A protein surface that mixes greasy side chains with polar groups and exposed backbone poses a double problem: a binder must cover the hydrophobic parts while replacing the hydrogen bonds that the polar parts make with water. The target here, a carboxypeptidase regulatory-like domain-containing protein from Planctomycetaceae, presents such a surface to a 118-residue nanobody.

Target sequence: MNSFIRPRLAGAVLLALFISAGCGGKSEDLPETVAVSGVVTYKGNPVPEATIMLYPVQGRKPASGRSDAEGKFTLTTFNKDDGALPGEHQVTVNAFQSTPEGVSMKSSIPTKYSNPSSSPLKVTVSETEPELKLELTD

Starting nanobody: EVQLVESGGGLVQPGGSLTLSCAASGSLSSYYATAWYRQAPGKKRELVAGIIGDGVTIYADSVKGRFTISRDNAKNSVYLQMNSLRAEDTAVYYCAVIGYGDDQKIHWGQGTLVTVSS

The predicted pose of the binder on its target:
Amino acid sequence: MNSFIRPRLAGAVLLALFISAGCGGKSEDLPETVAVSGVVTYKGNPVPEATIMLYPVQGRKPASGRSDAEGKFTLTTFNKDDGALPGEHQVTVNAFQSTPEGVSMKSSIPTKYSNPSSSPLKVTVSETEPELKLELTD
Amino acid sequence: EVQLVESGGGLVQPGGSLTLSCAASGSLSSYYATAWYRQAPGKKRELVAGIIGDGVTIYADSVKGRFTISRDNAKNSVYLQMNSLRAEDTAVYYCAVIGYGDDQKIHWGQGTLVTVSS
């Protein structure tokens, strides 16, 4: 269920529209997003438990997601799984090595992906391309 | 080449608070990560908290909810706010930065001693 669902009212019922309450609800106060899912791989292998961020070139609110054991993720900007703002985004990916001591700062993927200024990843979010394939390389 | 200088360590009672500061001689935003580590006597140096990329934070389980890492890129400084201190938090605390690249080299500060004792 997307937060931007709009009622499709036929124009033939004009008298009923001005009686209807609910014009200008909170769902209309948020920018529209495009639902986005994807998969992240490195050297052909899924990257589990990665944090993916999409920083829009035009806009203020990044989208985020976390990959599962198969490297699959969904994105959230305002409401769970609502995706990302349309348009170009700079992409970062962070994933850490597991250690017996627990938390590690060592990356399991090349560190160039960790910062918007160094990451080579750019994607365009649109309704016509709902799945992103993030193929990380050395 | 980067110089890291820690300050703010000292003696504090259990339940108390302390703020550690670390000043860097260069831009922290050019590093993959900035972190605080600690080493208690007879133990290995362990990660306490870190900031990766533009702001993703990581905390050791033992300090979650009590410690907060922060960074001020304009001042090239990183901080560790430590609350609800316990005797087990006694250690030398080290500021560190971790470079980009395959080796992910760690650059260490000199350390500052925190003692939690009644």

All structures and binding outcomes here are computed predictions, with no affinity measurements behind them. Residues are numbered sequentially along each chain, not by an antibody convention. Each variant makes one change to the parent, the best design up to that point.

The first change is Asp54Asn, in the binder's CDR2 loop, and under it the interface is predicted to become stronger. Asp54 rests against target Pro116, whereas Asn54 forms hydrogen bonds with target Thr92 and Asn94. Nearby, binder Ile52 trades its contact with target Met105 for one with Asn94. An amide is about the size of a carboxylate, but it is uncharged and can donate hydrogen bonds as well as accept them, which probably suits these neutral strand residues. This variant becomes the parent.

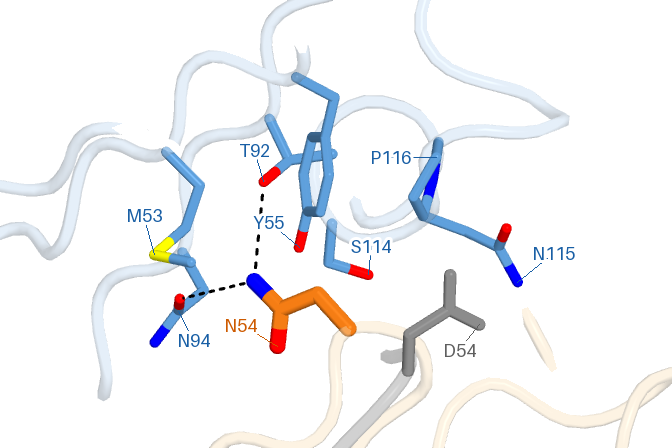
Asp54Asn, with the old side chain in gray, the new one in orange and target residues, including Thr92, Asn94 and Pro116, in blue. The close-ups each come from a single predicted structure, whose polar contacts are dashed; the text counts only contacts that most of the models share.

For Tyr32Thr, in CDR1, the direction of predicted binding is steeply downward. The parent's tyrosine lies against Thr111 and Ser114 in a target helix, a surface that threonine may be too short to cover. The variant cannot be placed reliably on the target, so its contacts are unknown. Tyr32 stays.

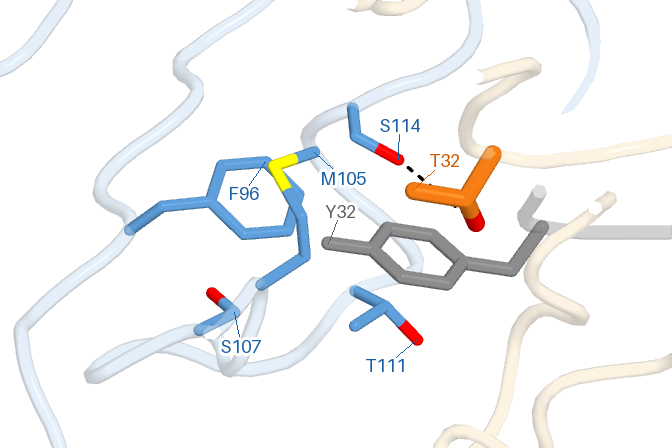
Tyr32Thr, shown with target Met105, Ser107, Thr111 and Ser114.

According to the calculations, Ile58Tyr in CDR2 appears to compromise binding. Ile58 sits on a hydrophobic patch made by target Phe96, Val103 and Met105. Tyrosine keeps Val103 and Met105 but exchanges Phe96 for target Ala10, and binder Leu47 loses target Val103. The ring seems to fit the patch less well, and new contacts from binder Tyr32 and Ile106 to target Ser107 and Lys106, respectively, do not compensate. The change is dropped.

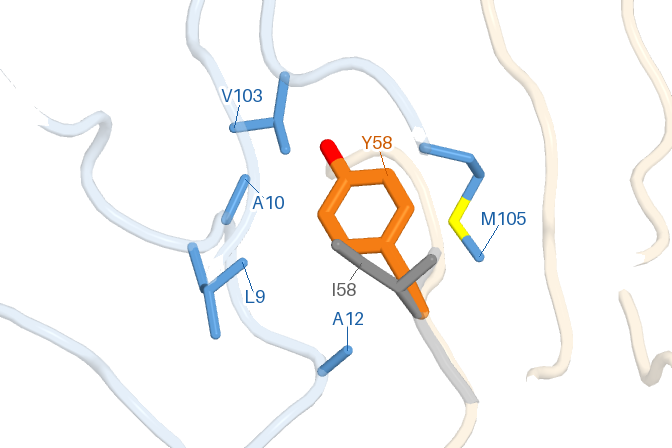
Ile58Tyr, with the old binder laid onto the new pose, near target Ala10, Val103 and Met105.

It seems from the modelling that the Asn54Tyr variant binds less strongly than the parent. The hydrogen bonds to target Thr92 and Asn94 give way to packing against Pro116, while binder Ile52 regains target Met105. Tyrosine's hydroxyl, at the far end of a rigid ring, is probably misplaced to stand in for the amide. The parent keeps Asn54.

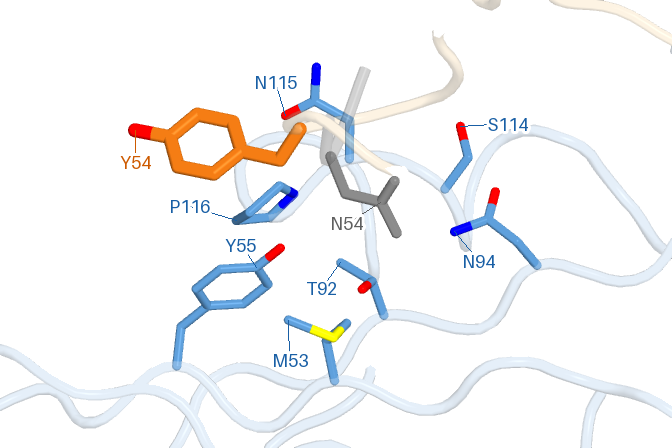
Asn54Tyr among target Tyr55, Thr92, Asn94 and Pro116.

Gly53Gln, also in CDR2, is probably indistinguishable from the parent in predicted affinity. Glycine only grazes target Ser114 and Asn115, and glutamine only grazes Asn115, so the added atoms apparently find little to do. A hydrogen bond appears between the backbone of binder Asp103 and target Lys106 without evident benefit. The change is not carried forward.

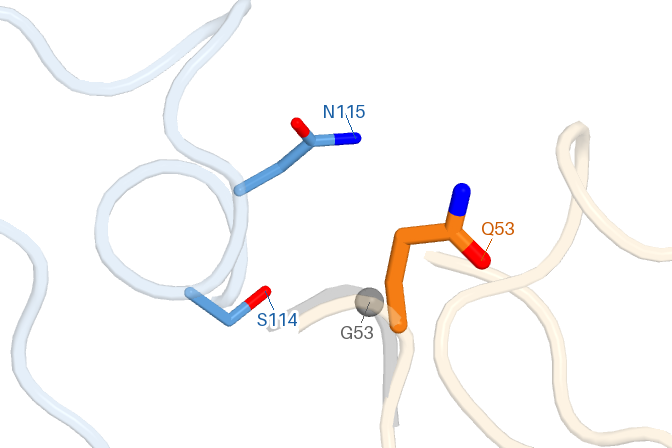
Gly53Gln beside target Ser114 and Asn115.

Under Gly101Thr, in CDR3, the interface is expected to strengthen. The backbone of Gly101 hydrogen-bonds to target Thr111. Threonine hardly meets that residue, and the backbone of binder Tyr100 takes over the bond. Tyr100 also loses its hydrogen bond to target Asn115, while binder Tyr32 gains contact with target Ser107. The benefit is probably indirect: threonine allows fewer backbone conformations than glycine and may steady the loop. This variant is the new parent.

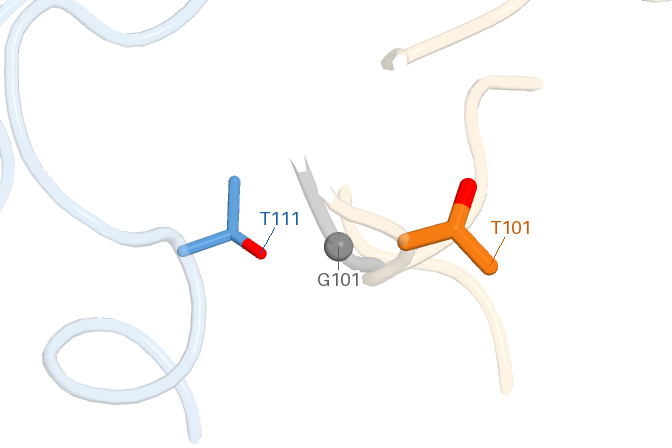
Gly101Thr next to target Thr111.

With Asn54Gly, computed binding moves downward. In the current parent, Asn54 bonds to target Thr92 and Asn94 through its side chain and to target Tyr55 through its backbone. Glycine retains none of these bonds and merely brushes target Tyr55, Ser114 and Pro116. Losing even the backbone bond suggests that the side chain helps to position the loop. The change is discarded.

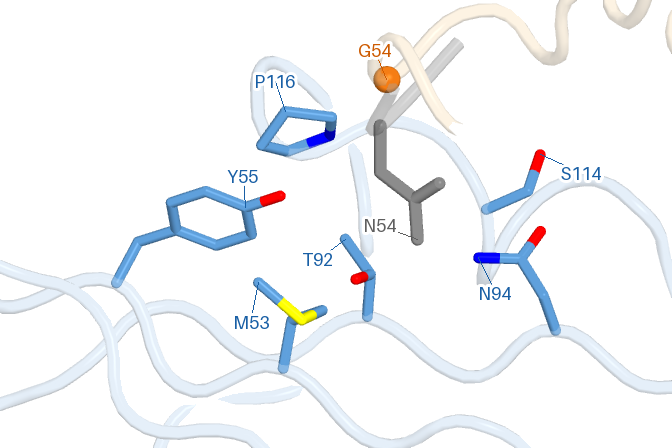
Asn54Gly, shown with target Tyr55, Thr92, Asn94, Ser114 and Pro116.

In the predictions, Ile51Trp in CDR2 appears to compromise binding severely. Both residues make only marginal contact with target Met105, so the effect seems to travel through their neighbours. Binder Asn54 loses its hydrogen bonds to target Thr92 and Asn94, and binder Tyr32 loses its bond to the backbone of Met105. Binder Ala35 and Ile52 now touch Met105, and Tyr100 bonds again to target Asn115, but these gains fall short. The bulky indole may push the binding loops out of position. Ile51 remains.

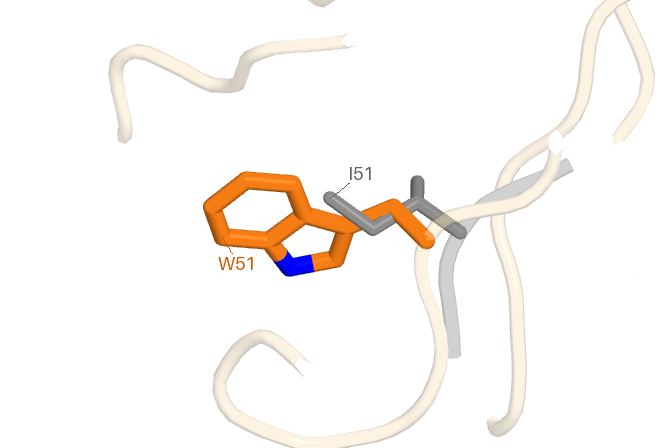
Ile51Trp, with no target residue close enough to be drawn.

The Ile58Gln variant seems, as modelled, to bind more strongly than the parent. Glutamine preserves isoleucine's packing against target Phe96, Val103 and Met105 and adds a hydrogen bond to the backbone of target Ser104. A polar residue can suit a hydrophobic patch that has exposed backbone beside it: here the methylene groups probably supply the packing while the amide reaches the main chain. Gln58 is carried forward.

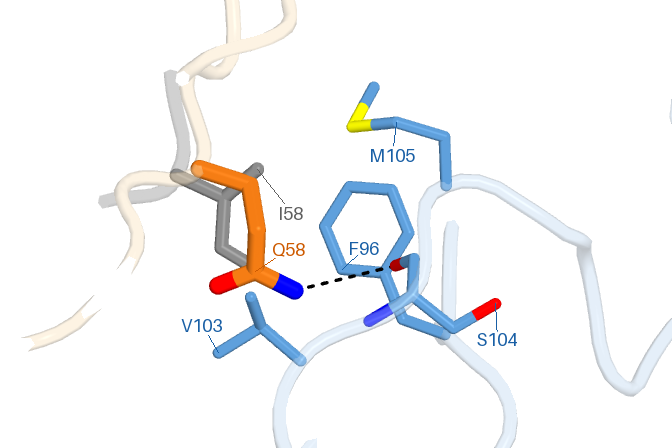
Ile58Gln against target Phe96, Val103, Ser104 and Met105.

Gln58Met gives a predicted complex that is probably looser than the parent's. Methionine contacts target Phe96, Val103, Ser104 and Met105, but the hydrogen bond to the Ser104 backbone is gone. Because the two side chains have similar length and flexibility, the comparison points to the amide as the source of glutamine's advantage. The parent is unchanged.

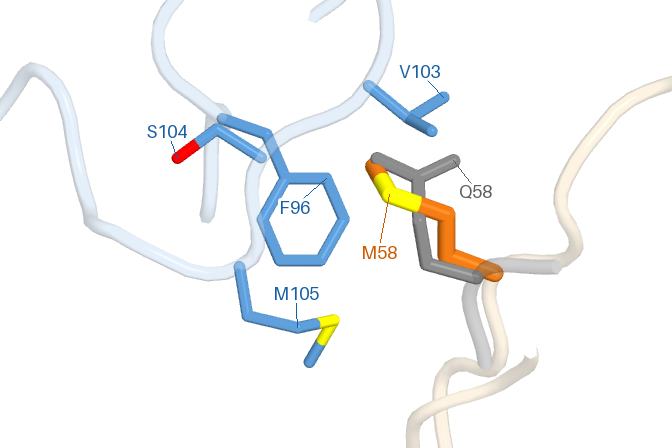
Gln58Met against target Phe96, Val103, Ser104 and Met105.

Under Tyr100Leu, in CDR3, the computed interface becomes stronger. In this parent, Tyr100 lies against target Thr111 and Asn115, bonding to the former through its backbone and to the latter through its side chain. Leucine keeps the Thr111 interactions and gives up Asn115, which now hydrogen-bonds to the backbone of binder Ser29 in CDR1. The smaller side chain may leave Asn115 free to take a better partner. Leu100 joins the parent.

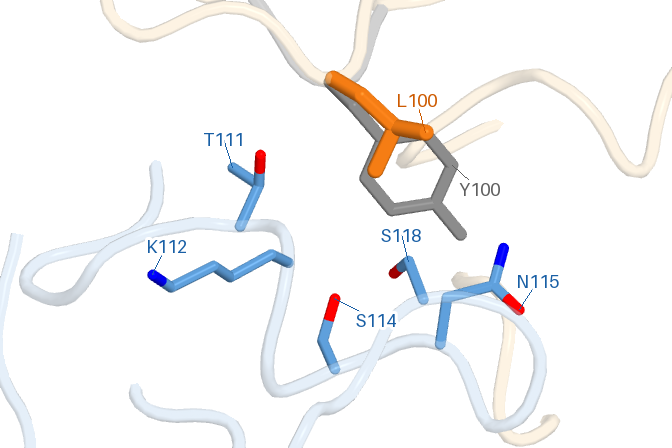
Tyr100Leu near target Thr111, Lys112, Ser114 and Asn115.

For Gly50Ile, in CDR2, predicted binding turns sharply downward. Gly50 lies just within reach of target Met105, and the variant yields no trustworthy complex from which to read contacts. A branched side chain may crowd Met105 or the binder's own neighbouring residues, although this is conjecture. Gly50 is retained.

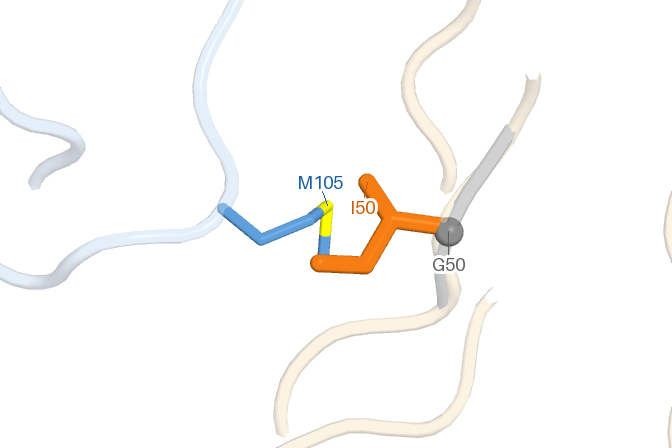
Gly50Ile, with the variant laid onto the earlier design's pose, near target Met105.

By the calculations, Ile51Val appears to be neutral. Valine, like isoleucine, scarcely reaches target Met105, and no other contacts shift. Set beside the tryptophan variant, this suggests that the position tolerates losing a carbon far more readily than gaining a large ring. The parent keeps Ile51.

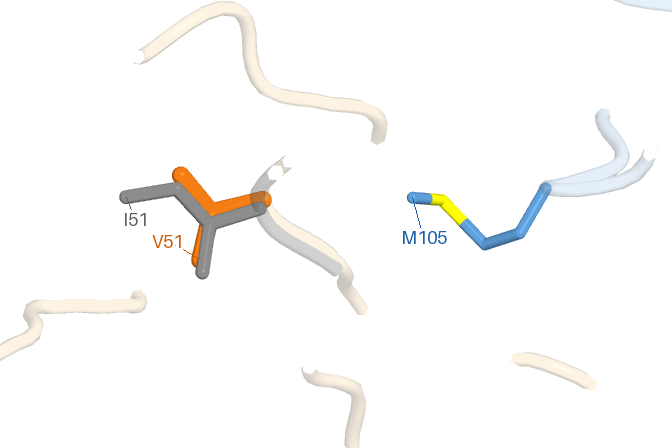
Ile51Val, shown with target Met105.

It seems that the Asn54Phe variant binds far less strongly than the parent in the model. Asn54 by now hydrogen-bonds to target Tyr55, Thr92 and Asn94, packs against Thr92, and pairs backbone to backbone with target Ser114. Phenylalanine, which has no polar side-chain group, lies against target Asn115 and Pro116 instead. The disturbance appears to spread: binder Ser29 and Tyr32 lose their respective hydrogen bonds to target Asn115 and Met105, and binder Val56 leaves target Phe96. The change is rejected.

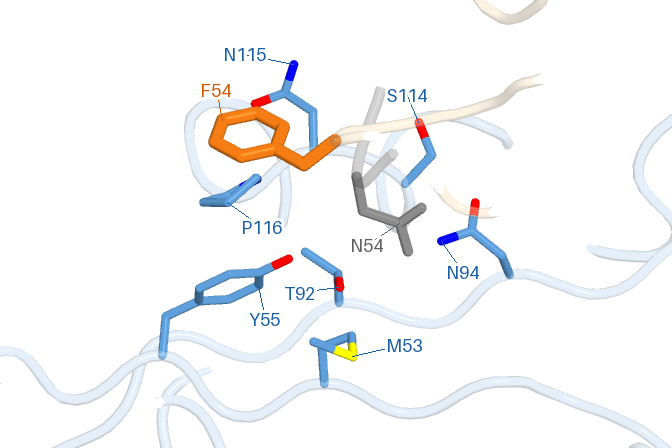
Asn54Phe among target Tyr55, Thr92, Asn94, Asn115 and Pro116.

Asn54Ser is probably a looser binder than the parent, by prediction. Serine stays near target Tyr55, Thr92, Asn94, Ser114 and Pro116, but glancing contacts replace asparagine's hydrogen bonds. Polarity alone is apparently not enough when the side chain is too short. A new contact between binder Val56 and target Thr51 does not make up the loss, and Asn54 stays.

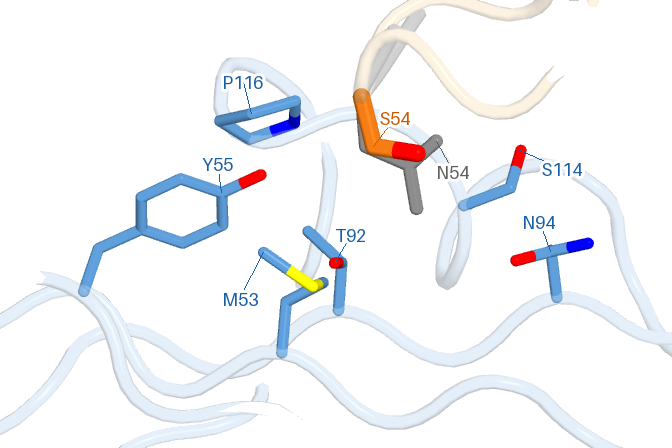
Asn54Ser among target Tyr55, Thr92, Asn94, Ser114 and Pro116.

The best design overall combines Asp54Asn, Ile58Gln, Tyr100Leu and Gly101Thr. Its interface is modelled with confidence, and it is predicted to bind far better than the starting nanobody.

Final sequence: EVQLVESGGGLVQPGGSLTLSCAASGSLSSYYATAWYRQAPGKKRELVAGIIGNGVTQYADSVKGRFTISRDNAKNSVYLQMNSLRAEDTAVYYCAVIGLTDDQKIHWGQGTLVTVSS

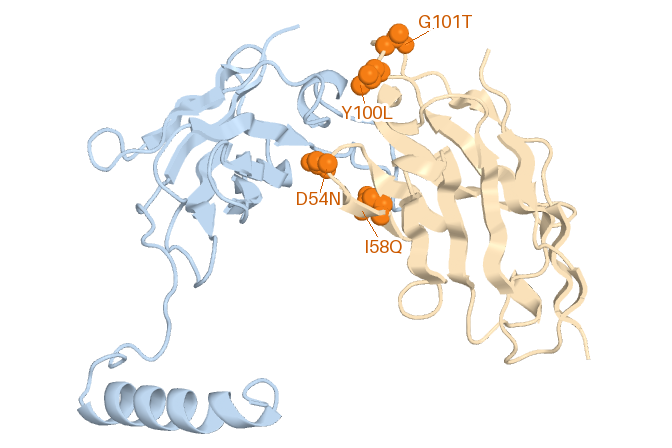
The whole final complex, with the target in pale blue, the binder in pale orange and the side chains that differ from the start as orange spheres.

Against this target, the predictions favor a binder that covers the hydrophobic loop residues Phe96, Val103 and Met105 and surrounds them with well-placed hydrogen bonds. Binder Leu47, Ile52, Val56 and Ile98 provide aliphatic cover, although none is varied here. Position 58 does best with glutamine, which both packs on the patch and bonds to the backbone of target Ser104. Position 54 calls for the short, neutral amide of asparagine opposite target Thr92 and Asn94; the charged, smaller and aromatic alternatives tried all fare worse.

Along the target helix around Thr111, the predictions favor tyrosine at binder position 32, leucine over tyrosine at 100 and threonine over glycine at 101, with binder Gln104 engaging target Lys106 and Ser107 alongside. They argue against shortening Tyr32 to threonine, placing aromatic rings at 54 or 58, and adding bulk at 50 or 51, where a residue that hardly touches the target can still upset the modelled interface.